The surface this nanobody covers, on a fibronectin type-III domain-containing protein, combines exposed strands, a short helix and neighbouring loops. It mixes greasy side chains such as leucine and proline with charges of both signs.

The target sequence: MSAGEAGCSLCPEHSYTEEAGSMQCHCKDDYYRLPLDPPSVPCTKPPTAPQTLGYSTRQSAVVLDWKPPEDSGGRTDITYNALCSRCAVTLQACGPCDSRIEFVPQQLGLVDTAVTVVNLLPYVNYTFRVEAVNGVSDLSPAPRMYVEITVAMSQGGWQPVVRTAVIWCAMLSLCNTIRITKDKNRIQRSAGLNKTVLVSALN

The starting nanobody: EVQLVESGGGQVETGGSLRLSCQASGSISSFMRMAWFRQRPGKEREFVATIRIRNNAITYGSSVKGRFTISRDNAKSTVYLQMNSLKPEDTAVYYCYARGYFSESWGQGTQVTVSS

Backbone model:
């Protein structure tokens, strides 16, 4: 809606007129309108970060999942971008992930709240970020809001150095949910685990 | 870290033209998108134009569409903003912006002043 000198209507939420009698409603700071947005609807803003980013692992793949942002910014056209990097701790530098890595169904413009990342290298720590965007996100100068998580890839291979603590766990998250029972001193340790989850973790 | 340096600002009469340049210290082919924003006196920074690097998808702000053109030159690692039919309300500091996967970079800005 717009305001004017005669018969004016209130501007839609998050908008205002600069001058009395103006037929043009301008969005308030941090709010935006696309050309195709109906003039009668409120101005909108970019969404907040996605919530509750988690992961589960398979051999050389990771399934990332999250919840929608707490604030959609007043739009229903939310999509997500999944971003991957590796950061060298000793160099305090981050770089792109290997070009062979693939996101399924896609890396950018995801409509669902999950994505599978495949072709990950063993024994590499990957940092994944997920950001939510909507139709007005590119119009905002504000930094994008995201959630991130670092995932350590393990292939479950025999490692003499790590046999005492992690030999049976494919991923740290699986180890946190499995009770490791005392067993003989072998790699097949924890054969007395109380669930079949350990067998899955070995893969 | 990528550095962005704007140039080409200055004073021009209403109806005139200016071309802004933004040179990146590294290859721009590694970015997801580059953009121009501006900050008019007493106002918040506002969107002017953006170009997505991989597919050249371009979007303009409604107040500049038809008058401004964003373009790029990968060999020079430079993005341009051609500003035609300038109006006094285009007076602002113009900022170059680049968005990578894990980084965002802003230039220091270049002043454009359009006189009556």
């Amino acid at each position: 809606m717009s305001a004017g000198e005669a018969g004016c209507s209130l501007c839609p939420e998050h908008s205002y007129t600069e001058e009395a009698g103006s037929m043009q409603c301008h969005c308030k700071d941090d709010y935006y309108r696309l050309p195709l947005d109906p003039p009668s609807v409120p101005c909108t803003k970019p969404p907040t970060a996605p919530q509750t980013l988690g992961y589960s692992t398979r051999q050389s793949a990771v399934v990332l999942d999250w919840k929608p942002p707490e604030d959609s910014g007043g739009r229903t056209d939310i999509t997500y971008n999944a971003l991957c990097s590796r950061c060298a701790v000793t160099l305090q530098a981050c770089g792109p992930c290997d070009s062979r890595i693939e996101f399924v169904p896609q890396q950018l413009g995801l409509v669902d709240t999950a994505v599978t990342v495949v072709n990950l290298l063993p024994y590499v720590n990957y940092t994944f970020r997920v950001e939510a965007v909507n139709g007005v996100s590119d119009l905002s100068p504000a930094p994008r809001m995201y959630v991130e998580i670092t995932v350590a890839m393990s292939q479950g291979g025999w490692q003499p150095v790590v046999r005492t603590a992690v030999i049976w766990c494919a991923m740290l998250s699986l180890c946190n949910t499995i009770r490791i029972t005392k067993d003989k001193n072998r790699i097949q340790r924890s054969a007395g685990l109380n669930k079949t989850v350990l067998v899955s973790a070995l893969n | 870290e990528v550095q962005l340096v704007e140039s080409g600002g200055g004073q021009v009469e209403t109806g005139g033209s200016l071309r802004l340049s933004c040179q990146a210290s590294g290859s721009i082919s590694s970015f997801m998108r580059m953009a121009w924003f501006r900050q008019r006196p007493g106002k918040e920074r506002e969107f002017v134009a953006t170009i997505r690097i991989r597919n050249n998808a371009i979007t303009y702000g409604s107040s500049v569409k038809g008058r401004f053109t964003i373009s790029r030159d990968n060999a020079k690692s430079t993005v341009y903003l051609q500003m035609n039919s300038l109006k006094p309300e285009d007076t602002a500091v113009y900022y170059c912006y680049a968005r990578g996967y894990f980084s965002e970079s802003w230039g220091q800005g270049t002043q454009v002043t359009v006189s009556s």

Residues are numbered sequentially along each chain, not by an antibody scheme. All structures and binding outcomes here are computed, and none has been measured.

At the start, the binder's framework residues Phe37, Arg45, Phe47 and Trp106 cover the target's Leu139, Ser140 and Pro141. Arginines from the binder's CDR1 and CDR2 loops meet the target's Asp138, while CDR3 lies against the strands. Each candidate is built on the best design so far and compared with it.

## Candidate 1: Asn33

The first mutation puts asparagine in place of the binder's Arg33. This CDR1 arginine rests against the target's Asp138 and forms a salt bridge with it, while sitting near the like-charged Arg144. Predicted binding is sharply reduced. No reliable pose emerges, so there are no new contacts to explain why.

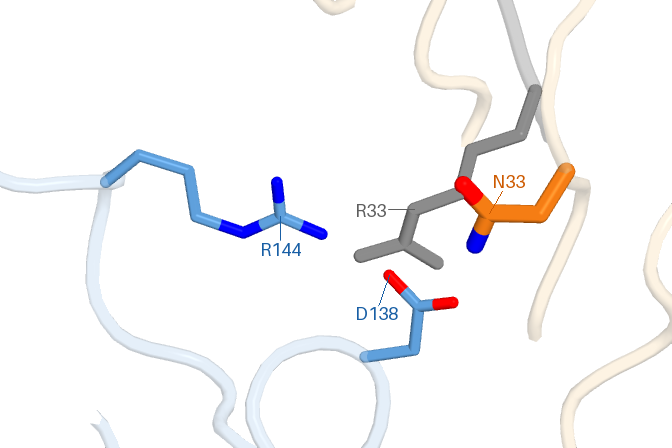
Asparagine in place of Arg33 near Asp138 and Arg144, with the old side chain gray, the new one orange and target residues blue. Only one of the repeated predictions is pictured each time, with dashes for its possible hydrogen bonds; the text follows the consensus of the predictions, so the two can differ.

## Candidate 2: Leu34

Next comes leucine in place of the binder's Met34, a CDR1 residue with no lasting target contact. The mutation is predicted to be harmless, though no improvement. Leucine also stays off the target, and one hydrophobic side chain probably just stands in for another. Met34 is retained.

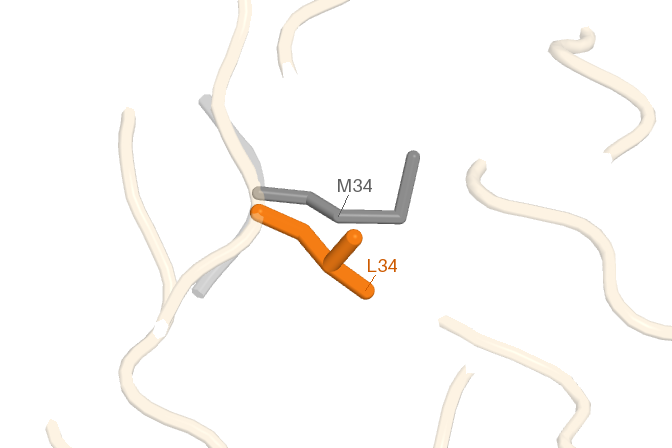
Leucine in place of Met34, with no target residue close enough to draw.

## Candidate 3: Phe101

In CDR3, phenylalanine goes in place of Tyr101, which only grazes the target's Leu83 and Gln107. Predicted binding is essentially unchanged. Phenylalanine still brushes Leu83, suggesting that the hydroxyl adds little in this design. The tyrosine stays.

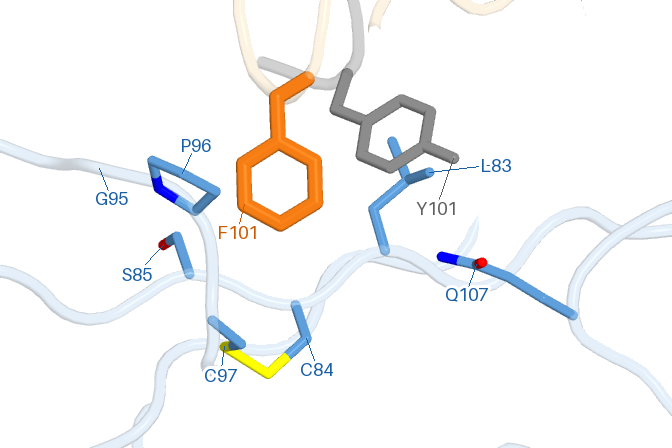
Phenylalanine in place of Tyr101, with target residues including Leu83 and Gln107.

## Candidate 4: Leu33

This candidate has leucine in place of Arg33, a salt-bridge partner of the target's Asp138. It is predicted to bind much worse, and the complex cannot be placed with confidence. A greasy, branched side chain may sit poorly beside a carboxylate.

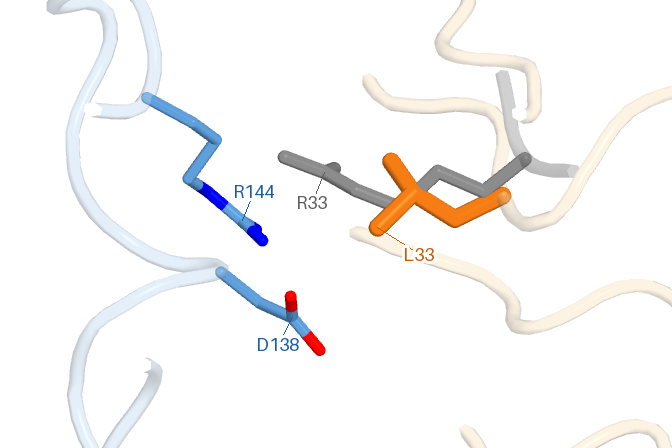
Leucine in place of Arg33, beside the target's Asp138 and Arg144.

## Candidate 5: His33 and Trp101

Two mutations arrive together: histidine in place of Arg33, which pairs with the target's Asp138, and tryptophan in place of Tyr101, which skims Leu83 and Gln107. The combination is far inferior by the score. It yields no dependable pose, and the blame cannot be assigned to either mutation.

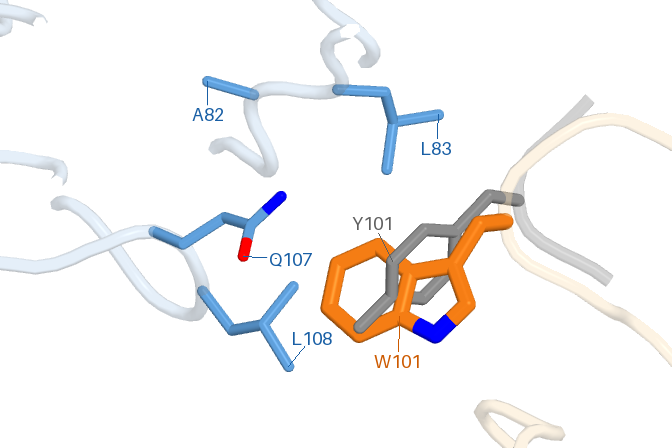
Tryptophan in place of Tyr101, near the target's Ala82, Leu83, Gln107 and Leu108.

## Candidate 6: Val102

Here valine sits in place of Phe102, the CDR3 ring that lies on the target's strand residues Leu83, Cys84, Ser85 and Arg129. The change is predicted to be harmful. The binder adopts a different pose, with valine only grazing Leu83, Gln107 and Leu108. Valine is probably too small to cover the strands.

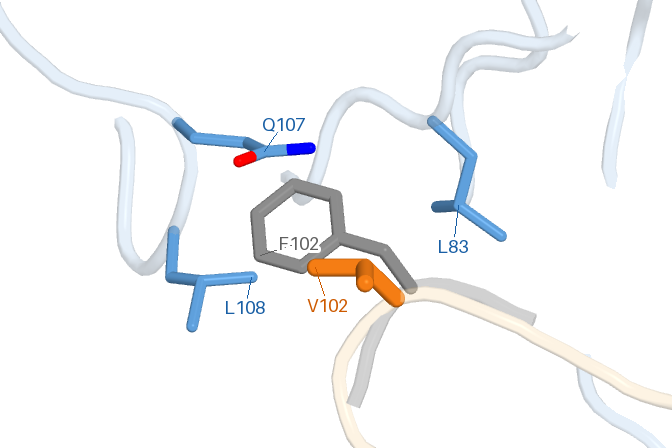
Valine in place of Phe102 near the target's Leu83, Gln107 and Leu108, with the old binder laid onto the new pose.

## Candidate 7: Ser33

Serine now goes in place of Arg33, removing its salt bridge to the target's Asp138 and its positive charge near Arg144. Predicted binding is improved, making this the best design so far.

Serine has no steady target contact, but the binder's Phe47 and Thr50 now press against Asp138, while its Glu44 stops resting on the target's Asp29. That salt bridge is evidently dispensable. Perhaps tiny serine lets neighbours close in, whereas asparagine and leucine neither leave room nor supply a charge.

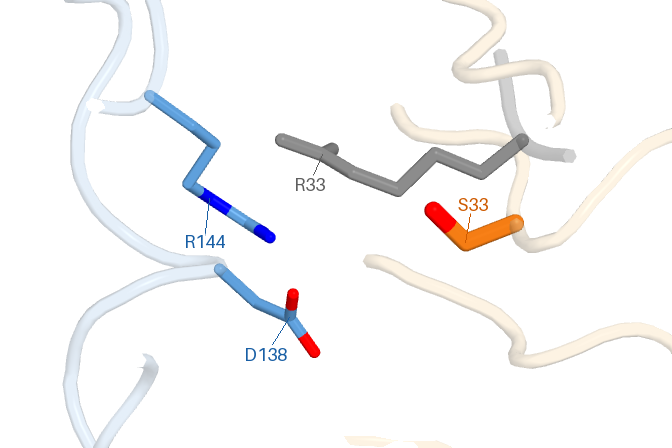
Serine in place of Arg33, with the target's Asp138 and Arg144.

## Candidate 8: Trp102

With Ser33 carried forward, tryptophan goes in place of Phe102, which covers the target's Leu83, Cys84, Ser85 and Arg129. This candidate is superior by the score and is kept. Tryptophan holds those contacts, reaches Thr127 and adds a backbone hydrogen bond to Arg129. Together with the valine result, this suggests that the strands favor a broad, flat side chain.

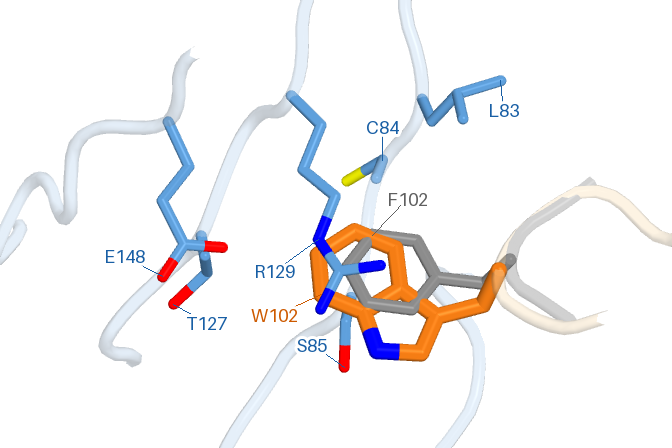
Tryptophan in place of Phe102, with target residues including Leu83, Cys84, Ser85, Thr127 and Arg129.

## Candidate 9: Tyr52

In CDR2, tyrosine goes in place of Arg52, which forms a salt bridge with the target's Asp138. The mutation is predicted to be helpful and joins Ser33 and Trp102.

Tyrosine both hydrogen-bonds to Asp138 and lies against it. That combination may outweigh the lost charge pair, along with the loss of contacts from the binder's Met32 and Glu104 to the target's Asn81 and Pro143, respectively.

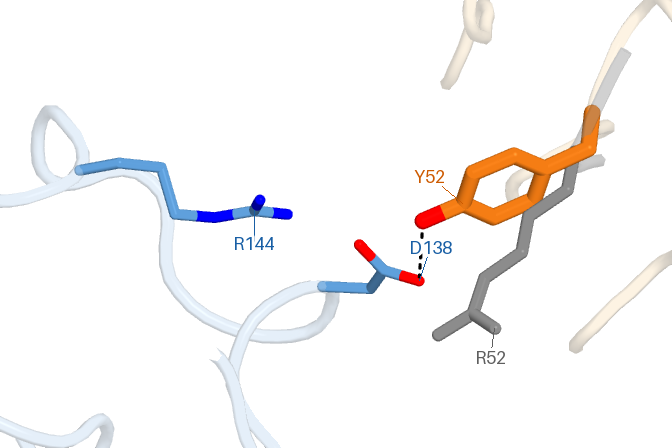
Tyrosine in place of Arg52, near the target's Asp138 and Arg144.

## Candidate 10: Pro52

Proline is tried in place of Tyr52, with its hydrogen bond and packing against the target's Asp138. Predicted binding is greatly reduced. Proline makes no lasting target contact. Unlike arginine or tyrosine, it has neither the reach nor a donor for the carboxylate, and it may also strain the backbone.

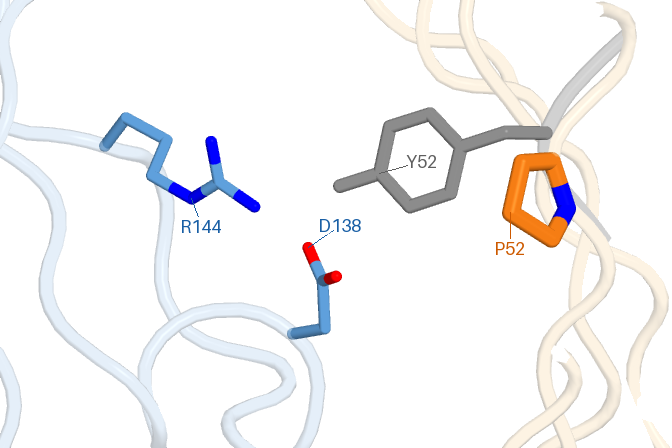
Proline in place of Tyr52, shown with the target's Asp138 and Arg144.

## Candidate 11: Lys101

Lysine goes in place of Tyr101, which in the best design so far has settled onto the target's Gln107 and Leu108. The result is far inferior by the score, with no trustworthy pose. A flexible, charged chain is probably a poor substitute for a ring on this uncharged loop patch.

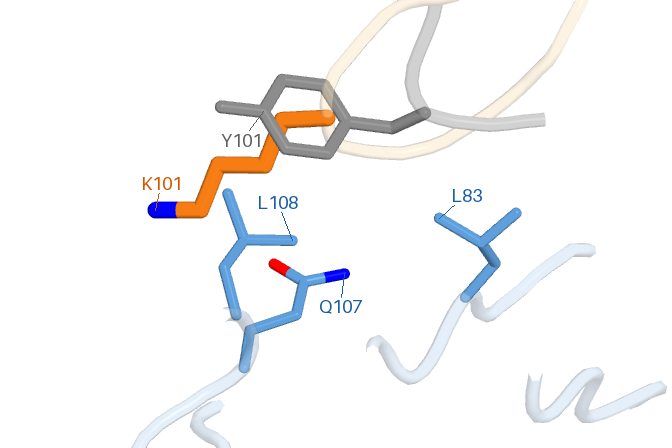
Lysine in place of Tyr101, near the target's Leu83, Gln107 and Leu108.

## Candidate 12: Asp99

This mutation reverses a CDR3 charge, with aspartate in place of Arg99. The arginine lies against the target's Arg144 despite their like charges. The swap is predicted to be very harmful, and the binding position becomes uncertain. Aspartate might seem a natural partner for Arg144, but it is short and may be repelled by the target's Glu131, which paired with Arg99 in the starting design.

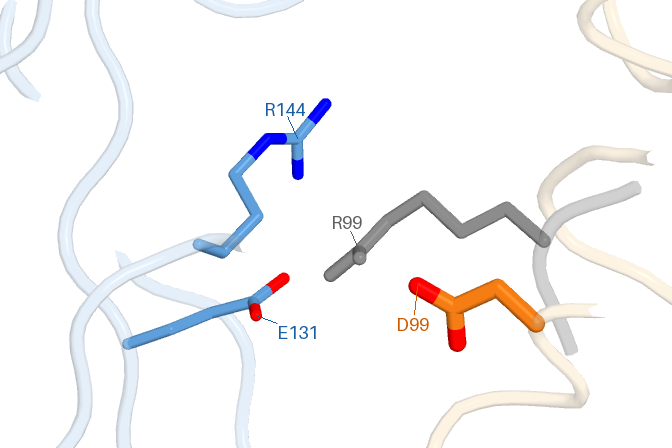
Aspartate in place of Arg99, with the target's Glu131 and Arg144.

## Candidate 13: Leu101

Leucine is tested in place of Tyr101, the ring resting on the target's Gln107 and Leu108. This candidate is predicted to bind much worse. The pose shifts, and leucine makes only glancing contact with Leu83 and Gln107. Hydrophobicity alone seems insufficient, so the ring's flat shape probably matters.

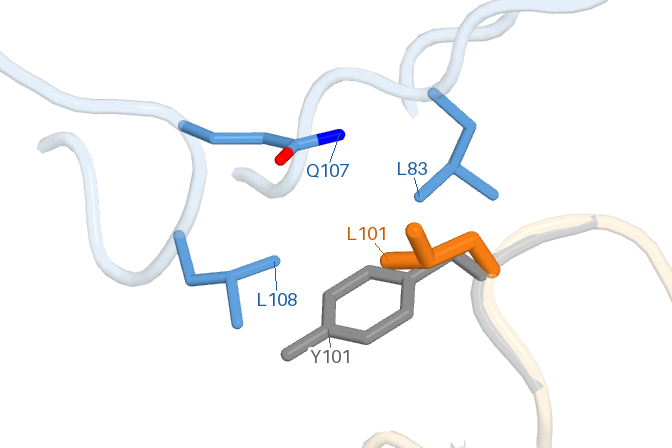
Leucine in place of Tyr101, beside the target's Leu83, Gln107 and Leu108.

## Candidate 14: Ser101

Serine in place of Tyr101 keeps a hydroxyl but removes the ring from the target's Gln107 and Leu108. Predicted binding is reduced, though less severely than with lysine or leucine. Serine just brushes Leu83, Cys84, Pro96 and Gln107. The binder's Met32 gains contact with Leu83 while Trp102 loses it, hinting that Tyr101 helps position its neighbour.

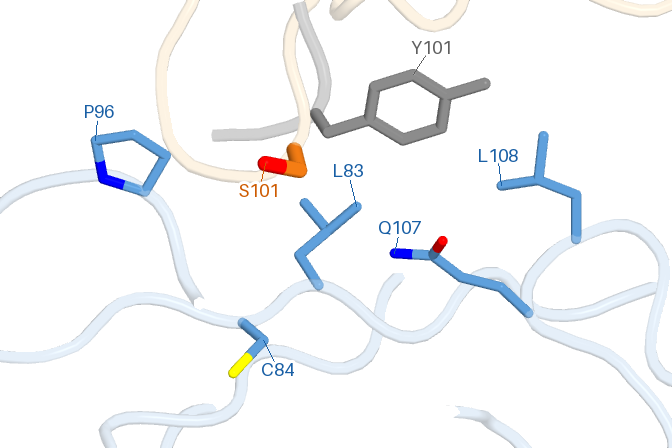
Serine in place of Tyr101, with the target's Leu83, Cys84, Pro96, Gln107 and Leu108.

## Candidate 15: Arg33 and Asp103

This candidate puts arginine back in place of Ser33 and aspartate in place of CDR3's Ser103. Neither serine has a steady target contact. The pair is predicted to bind better, and both mutations are carried forward.

Arg33 regains its packing and salt bridge with the target's Asp138, again near Arg144, while Asp103 makes no lasting contact. Arginine may fit better now that position 52 no longer holds a positive charge, but neither mutation is tested alone in this design, so neither can take the credit.

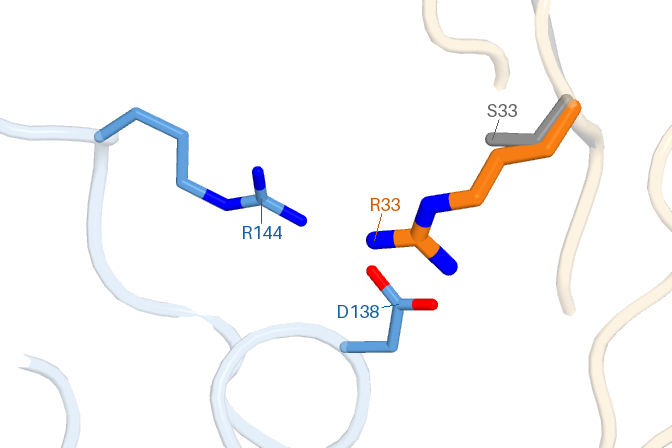
Arginine in place of Ser33, near the target's Asp138 and Arg144.

## Candidate 16: Arg101

Arginine goes in place of Tyr101, which still lies on the target's Gln107 and Leu108. Predicted binding is strongly reduced. Arginine only skims Leu83 and Gln107. The binder's Trp102 loses Leu83 and Cys84, and its Phe37 loses Leu139. Removing the ring appears to loosen packing well beyond its own patch.

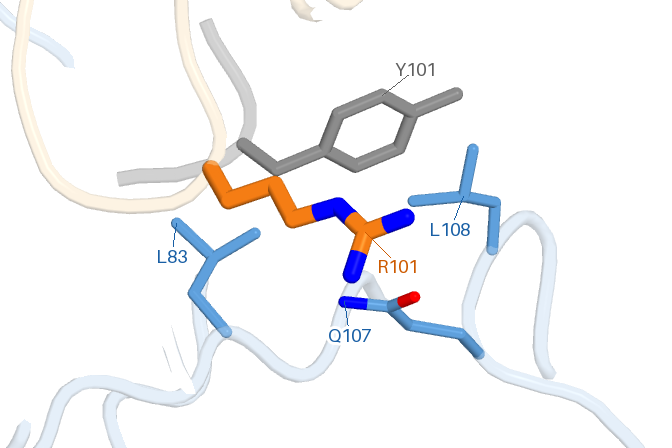
Arginine in place of Tyr101, with the target's Leu83, Gln107 and Leu108.

## What this target wants

The best design overall is candidate 15: EVQLVESGGGQVETGGSLRLSCQASGSISSFMRMAWFRQRPGKEREFVATIYIRNNAITYGSSVKGRFTISRDNAKSTVYLQMNSLKPEDTAVYYCYARGYWDESWGQGTQVTVSS

It differs from the start by Tyr52, Trp102 and Asp103, and is predicted to bind far better, with a confidently modelled interface.

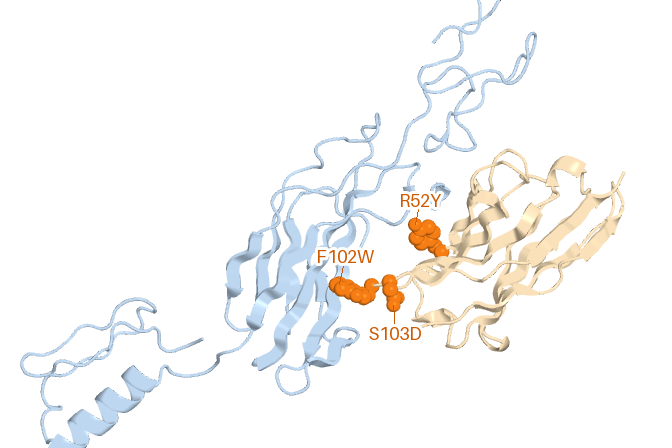
The whole final complex, with the target pale blue, the binder pale orange and side chains that differ from the start as orange spheres.

The predictions favor neighbouring aromatic rings in CDR3: tryptophan at 102 across the target's strands, and tyrosine at 101 on Gln107 and Leu108. Phenylalanine matches tyrosine at 101 in the starting design. The target's Asp138 is best served by tyrosine at 52, with arginine at 33 in the design that also carries Asp103. Serine is a workable alternative at 33.

The binder's Arg99 pairs with the target's Glu131 in the final model and is worth keeping. The framework's Phe37, Arg45, Phe47 and Trp106 cover the target from Leu139 to Pro141, and Lys43 pairs with its Glu18, though no candidate tests these positions.

The predictions argue against asparagine or leucine at 33, proline at 52, aspartate at 99, non-aromatic side chains at 101 and one as small as valine at 102.